Single-residue changes in a nanobody against a helix-turn-helix domain protein

The target is a helix-turn-helix domain-containing protein from the Patescibacteria group of bacteria.

Target sequence: MPDKKNLNLDNLPDLLTVREVAEILRVSPLTIKRWGKRGKLPAIRINSRGDRRYKKEAVLWMLGIQPKDQI

Starting nanobody, with residues numbered sequentially along the chain: QVQLVESGGGLVQAGGSLRLSCAVSGRTSSIQLSGWFRQAPGKEREFVAGINRSGGSSYVADSAKGRFTISRDNAKNSVYLQMDSLKPEDTALYYCAASRVLFPDLRMEPDDVDYWGQGTQVTVSS

Folding the sequences together gives this model.
């Protein structure tokens, strides 16, 4: 049976929330933040509250999904 | 579900060589990053080497750079650590490790590891 997420990797928005990344990578949101602090997955801060967004391409790359344009 | 089984450990004199093997079985297609950690008595588990799924990129920690080489053979679903010019400070329990996630620097911390082997002992005598 499919898991509860309905994300289609072809239909992802260009910027992902912490929750969306956690679902895609199947790790906790705390892990995502920890990776950001370690420079493994940089976060984009989008407002004065410091809300985090992540580039879709960086997340897909971590799953071994390479873009057609590698150079 | 992935299983990792190490072999090739043992006792060797300083200056000698050993080759560690890690046989990988199960859902191996989910693994993006494989590597080796080691833990000496009284120390924390430390990263030794990492390699991506194709084998095209690898990293070796500074303490082992120039002496250890990580490689893989995807036809055999195996990852190897060639250890040359061994020193007594290389004595440790060596663990094969794997993650579903690839990092740009090919390095892992223990919390990044999804699958561990049971470990194989390497003892380097002077």
């Amino acid at each position: 049976m499919p898991d509860k997420k309905n994300l289609n990797l072809d239909n992802l928005p260009d910027l992902l929330t912490v929750r969306e990344v956690a679902e895609i990578l199947r790790v906790s949101p705390l892990t995502i933040k920890r990776w950001g602090k370690r420079g493994k997955l940089p976060a984009i801060r989008i407002n004065s509250r410091g809300d985090r967004r992540y580039k879709k391409e960086a997340v897909l790359w971590m799953l071994g999904i390479q873009p057609k344009d590698q150079i | 579900q992935v299983q990792l089984v190490e072999s090739g450990g043992g006792l060797v004199q300083a200056g000698g060589s050993l080759r560690l093997s890690c046989a990988v079985s199960g859902r191996t297609s989910s693994i993006q990053l494989s590597g080796w950690f080691r833990q000496a008595p009284g120390k924390e588990r430390e990263f030794v080497a990492g390699i991506n799924r194709s084998g095209g990129s690898s990293y070796v920690a500074d303490s082992a750079k120039g002496r250890f080489t990580i490689s893989r053979d995807n036809a055999k679903n195996s990852v190897y650590l060639q250890m040359d010019s061994l020193k007594p400070e290389d004595t440790a329990l060596y663990y094969c490790a794997a993650s579903r996630v690839l990092f740009p620097d090919l390095r892992m911390e223990p919390d990044d590891v999804d699958y561990w082997g049971q470990g194989t002992q390497v003892t380097v005598s002077s």

Every structure and every effect described here was computed, the effects being judged from the modelled binding interface, and none was measured.

1. Following Asp105 to Phe, this binder was predicted to bind the target more weakly than the starting design, which therefore remained the current lead. Asp105 lies in the middle of CDR3, the long third loop of the nanobody, where it packed against the target's Lys40 and formed a salt bridge with it. The model gave Phe105 no dependable position. The likeliest reason is the lost negative charge: an aromatic ring can lie against a lysine, but it cannot replace the salt bridge.

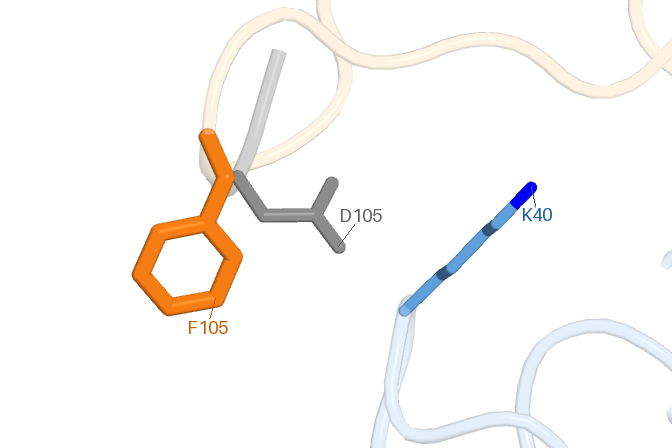
Close-up of Asp105 to Phe, with the old side chain in gray, the new one in orange and the target's Lys40 in blue. Only one of the repeated predictions is pictured each time, with dashes for its possible hydrogen bonds; a bond that most other predictions lack is treated as absent in the text.

2. Asp112 to Leu was the next change; relative to the current lead, predicted binding deteriorated greatly, and Asp112 was kept. This residue sits near the end of CDR3. It made a hydrogen bond to the target's Trp35 and a salt bridge with the target's Arg38, both on the same helix. Leu112 could not be placed with confidence. Leucine is close to aspartate in size but has neither charge nor hydrogen-bonding ability in its side chain, which probably accounts for much of the loss.

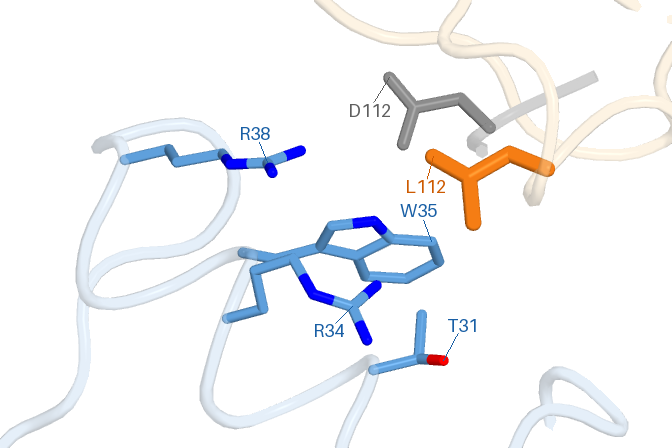
Close-up of Asp112 to Leu, with the target's Thr31, Arg34, Trp35 and Arg38.

3. The Pro104 to Ile mutation severely compromised the predicted affinity for the target, and the current lead was unchanged. Pro104, also in CDR3, packed against the target's Trp61. The isoleucine had no reliable placement in the model. Since both residues are hydrophobic, a loss of greasy character is a poor explanation. Proline's ring restricts the backbone, however, and the more flexible isoleucine may have left the loop less well held.

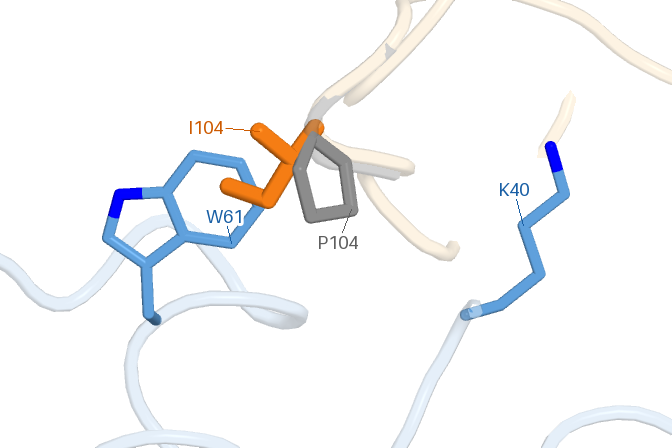
Close-up of Pro104 to Ile, the variant laid onto the earlier design's pose, with the target's Lys40 and Trp61.

4. For the Leu102 to Pro variant, binding to the target probably deteriorated, and by a large margin, so Leu102 stayed. In the current lead this CDR3 residue packed against the target's Trp61 and Met62, while its backbone hydrogen-bonded to the backbone of Met62. None of these contacts could be assigned confidently to Pro102. Proline constrains the backbone and limits its hydrogen bonding, so it was probably a poor fit for a position that relied on a backbone contact.

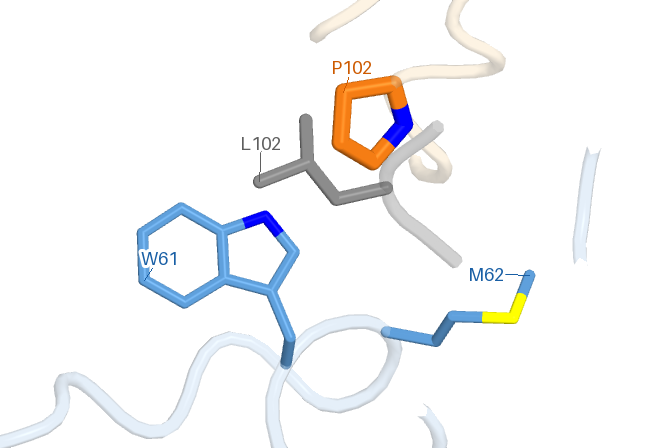
Close-up of Leu102 to Pro, with the target's Trp61 and Met62.

5. With Glu109 to Trp, the binder was expected to bind less tightly, and the change was not carried forward. Glu109, in the later part of CDR3, packed against the target's Arg38, and Trp109 did the same. Elsewhere, the binder's Asp111 gained salt bridges with the target's Arg34 and Arg38 and packed on Arg34, while the binder's Arg107 no longer sat close to the like-charged Lys40 of the target. These shifts look favorable on paper, so the contacts do not explain the decline. The loss of a negative charge beside Arg38 may have contributed.

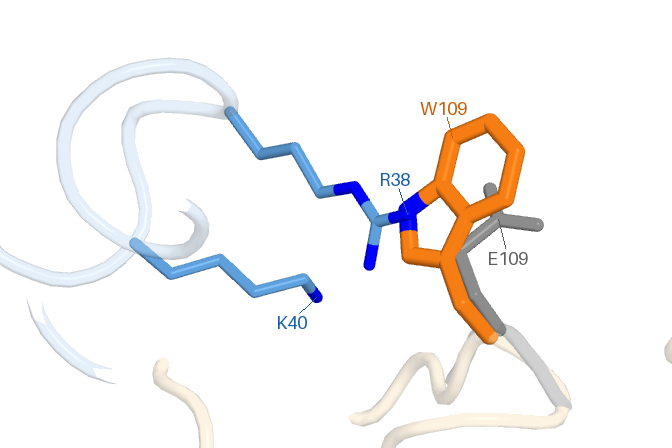
Close-up of Glu109 to Trp, with the target's Arg38 and Lys40.

6. Introducing Asp112 to Ser into the binder decreased its predicted affinity for the target, and the current lead again stood. Ser112 packed against the target's Trp35 but lost the hydrogen bond to it and the salt bridge with Arg38. The binder's Glu109 partly compensated, forming salt bridges with the target's Arg38 and Lys40 and packing on Lys40 instead of Arg38. The binder's Arg100 lost its hydrogen bond to the backbone of the target's Arg26. The predicted loss was smaller than with leucine at this position, perhaps because serine, though uncharged, is small and polar.

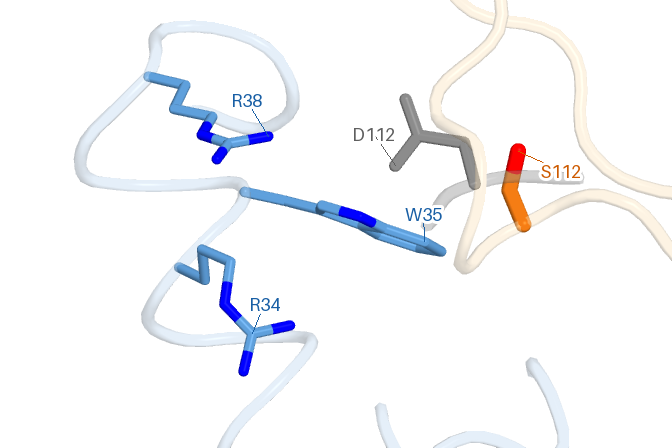
Close-up of Asp112 to Ser, with the target's Arg34, Trp35 and Arg38.

7. Following Gln32 to Ile, this binder was predicted to bind the target more weakly, and Gln32 was retained. This residue belongs to CDR1, the first binding loop. Its side chain hydrogen-bonded to the backbone of the target's Leu63 and also packed against that residue. Ile32 had no well-defined position in the model. Isoleucine could in principle supply the packing, but its side chain cannot form a hydrogen bond, and that is the probable cost.

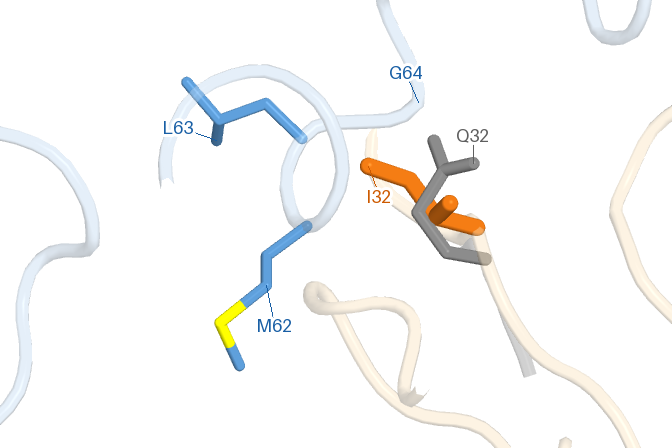
Close-up of Gln32 to Ile, with the target's Met62, Leu63 and Gly64.

8. Phe103 to Ile came next; relative to the current lead, predicted binding deteriorated greatly, and the phenylalanine was kept. Phe103, near the center of CDR3, packed against three target residues: Trp35, Lys40 and Met62. The model did not settle on a trustworthy arrangement for Ile103. Isoleucine is hydrophobic too, but it is smaller and has no aromatic ring, so it probably could not cover the same surface.

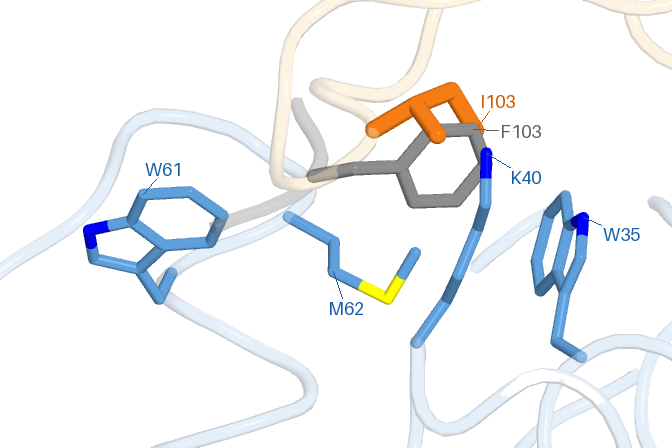
Close-up of Phe103 to Ile, with the target's Trp35, Lys40, Trp61 and Met62.

9. The Asp105 to Gln mutation compromised the predicted affinity for the target, and the current lead kept its aspartate. Gln105 held no lasting contact with the target, whereas Asp105 had packed on Lys40 and paired with its charge. Neighboring acids rearranged: the binder's Asp112 formed a salt bridge with Lys40, and its Asp111 formed salt bridges with the target's Arg34 and Arg38. The binder's Arg107 also moved away from Lys40. Glutamine is polar but neutral, and the new salt bridges apparently did not make up for the charge lost at position 105.

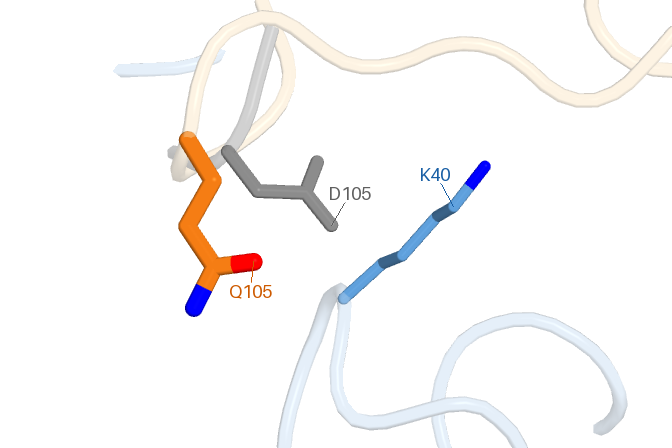
Close-up of Asp105 to Gln, with the target's Lys40.

10. For the Asp112 to Ile variant, binding to the target probably deteriorated, again by a large margin, and the change was dropped. The hydrogen bond to the target's Trp35 and the salt bridge with its Arg38 were once more at stake, and Ile112 had no confident placement. As with leucine, a purely hydrophobic side chain could supply neither interaction, which is the likely reason for the loss.

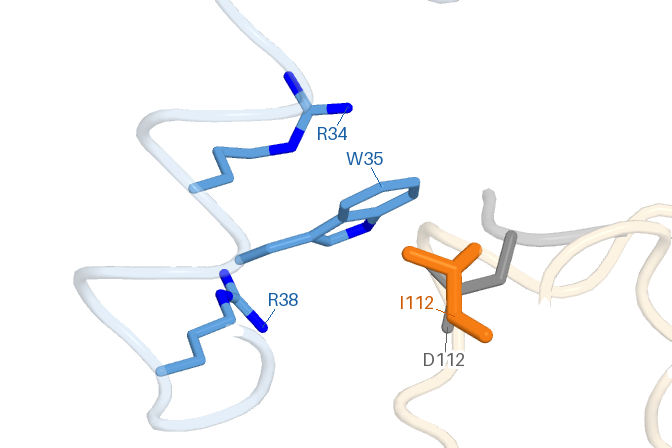
Close-up of Asp112 to Ile, with the target's Arg34, Trp35 and Arg38.

11. With Leu102 to Lys, the binder was expected to bind more tightly, and this variant became the current lead. Lys102 kept everything recorded for Leu102: packing against the target's Trp61 and Met62, and the hydrogen bond between its backbone and that of Met62. Lysine's long hydrocarbon portion can plausibly pack much as leucine does. That accounts for the contacts being preserved, but not for the predicted gain, which they leave unexplained.

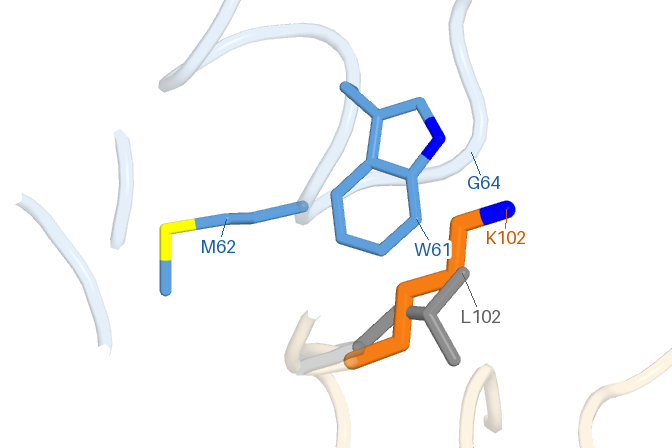
Close-up of Leu102 to Lys, with the target's Trp61, Met62 and Gly64.

12. Introducing Asp105 to Asn into the binder, now carrying Lys102, decreased its predicted affinity for the target, and the current lead was kept. Asp105 had formed a salt bridge with the target's Lys40; Asn105 made no steady contact with the target. The binder's Asp112 took up a salt bridge with Lys40, and its Asp111 formed one with the target's Arg34. Asparagine nearly matches aspartate in size but is neutral, which again points to charge as the feature that mattered here.

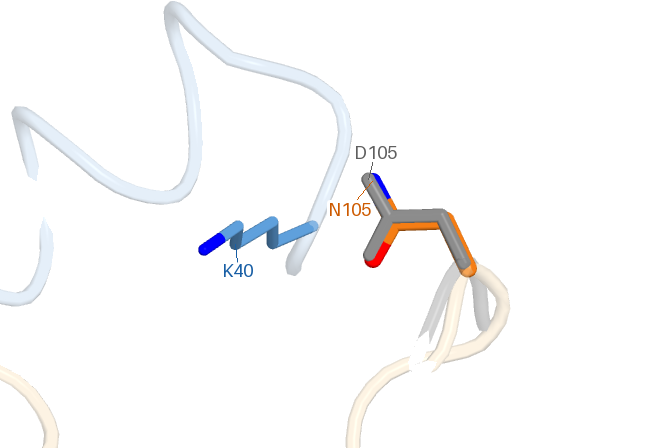
Close-up of Asp105 to Asn, the old binder laid onto the new pose, with the target's Lys40.

13. Following Arg100 to Tyr, this binder was predicted to bind the target more weakly, and Arg100 stayed in the current lead. Arg100, early in CDR3, hydrogen-bonded through its side chain to the backbone of the target's Leu25 and Arg26, despite lying close to the like charge of Arg26. Tyr100 made only slight contact with the target's Met62 and Leu63. The binder's Asp105 gained packing on Lys40, but this probably did not offset the lost hydrogen bonds.

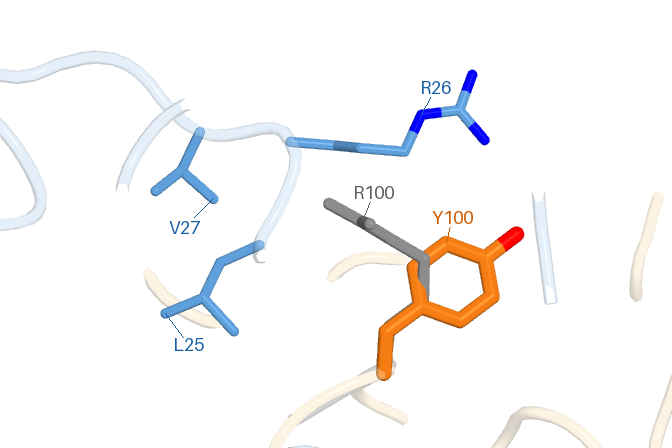
Close-up of Arg100 to Tyr, with the target's Leu25, Arg26 and Val27.

14. Lys102 to Arg followed; relative to the current lead, predicted binding was essentially unchanged, and Lys102 was retained. Arg102 preserved the packing on the target's Trp61 and Met62 and the backbone hydrogen bond with Met62. Its side chain added a hydrogen bond to the backbone of Trp61, and the binder's Asp112 gained a salt bridge with the target's Arg34. These additions brought no clear predicted benefit. Both side chains are long and positively charged, which may be why they performed alike.

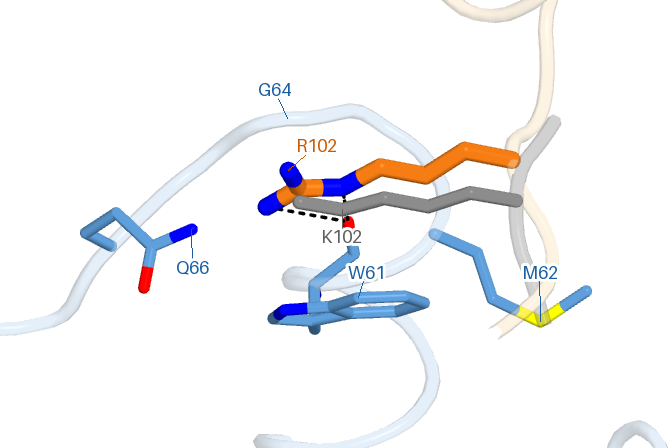
Close-up of Lys102 to Arg, with the target's Trp61, Met62, Gly64 and Gln66.

15. The Arg100 to Asp mutation severely compromised the predicted affinity for the target, and the current lead kept its arginine. Asp100 lost the hydrogen bonds to the backbone of the target's Leu25 and Arg26, and only grazed Met62 and Leu63. The backbone of the binder's Arg107 gained a hydrogen bond to the target's Lys40. Aspartate also removed a positive charge from beside Arg26, yet any relief this gave was apparently outweighed by the lost hydrogen bonds.

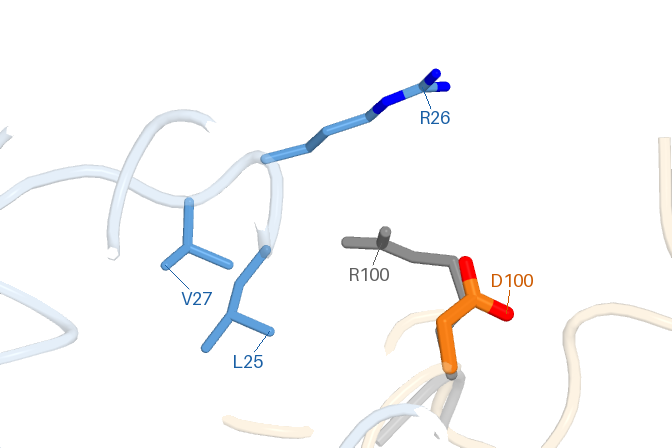
Close-up of Arg100 to Asp, with the target's Leu25, Arg26 and Val27.

16. For the Ser99 to Met variant, binding to the target probably improved, and the change was carried forward with Lys102. Position 99 lies at the start of CDR3, and neither Ser99 nor Met99 held a steady contact with the target. The recorded differences were nearby, where the binder's Pro104 and Asp105 both gained packing on the target's Lys40. The effect therefore appears to be indirect. The larger, hydrophobic methionine may steady the loop from within the binder, but the contacts do not show this.

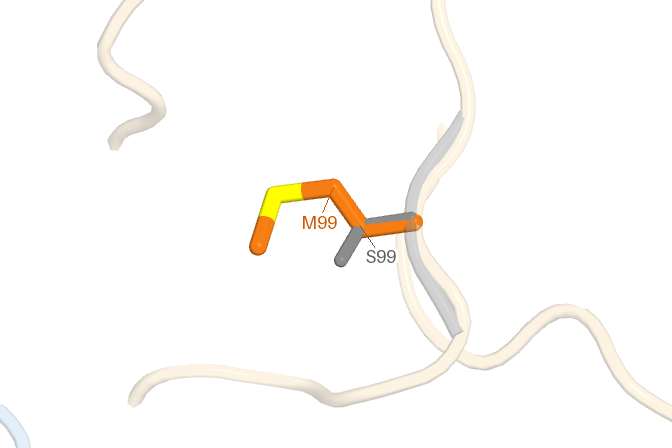
Close-up of Ser99 to Met, with no target residue close enough to be drawn.

The overall best design was thus the starting nanobody with Ser99 to Met and Leu102 to Lys, and it was predicted to bind far more strongly than the start.

Final nanobody: QVQLVESGGGLVQAGGSLRLSCAVSGRTSSIQLSGWFRQAPGKEREFVAGINRSGGSSYVADSAKGRFTISRDNAKNSVYLQMDSLKPEDTALYYCAAMRVKFPDLRMEPDDVDYWGQGTQVTVSS

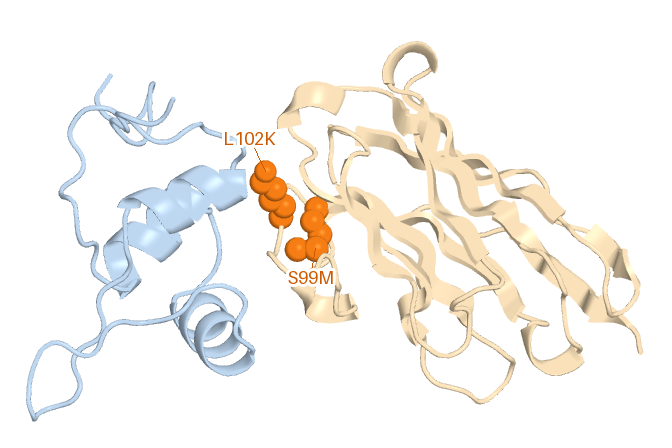
The whole final complex, with the target in pale blue, the binder in pale orange and the side chains that differ from the start shown as orange spheres.

Taken together, the predictions favor a binder that presents a hydrophobic CDR3 center flanked by well-placed charges. Phe103 and Pro104 cover the target's Trp35, Lys40, Trp61 and Met62; isoleucine was strongly disfavored at both positions, so hydrophobicity alone is not enough. Position 102 favors a long, positively charged side chain that still packs on Trp61 and Met62, with lysine and arginine about equal, while proline should be avoided.

The target's Arg34, Arg38 and Lys40 call for acidic partners. Position 105 favors aspartate over the neutral phenylalanine, glutamine and asparagine. Position 112 favors aspartate as well, with serine less costly than leucine or isoleucine. Glu109 is best left in place on the evidence of a single tryptophan variant, whose contacts did not explain its result.

Hydrogen bonds to the target's backbone matter at the edges of the interface. Arg100 serves Leu25 and Arg26, where tyrosine and especially aspartate were disfavored, and Gln32 serves Leu63, where isoleucine was. Finally, Met99 suggests that a residue without steady target contact can still help, though why it does so remains uncertain.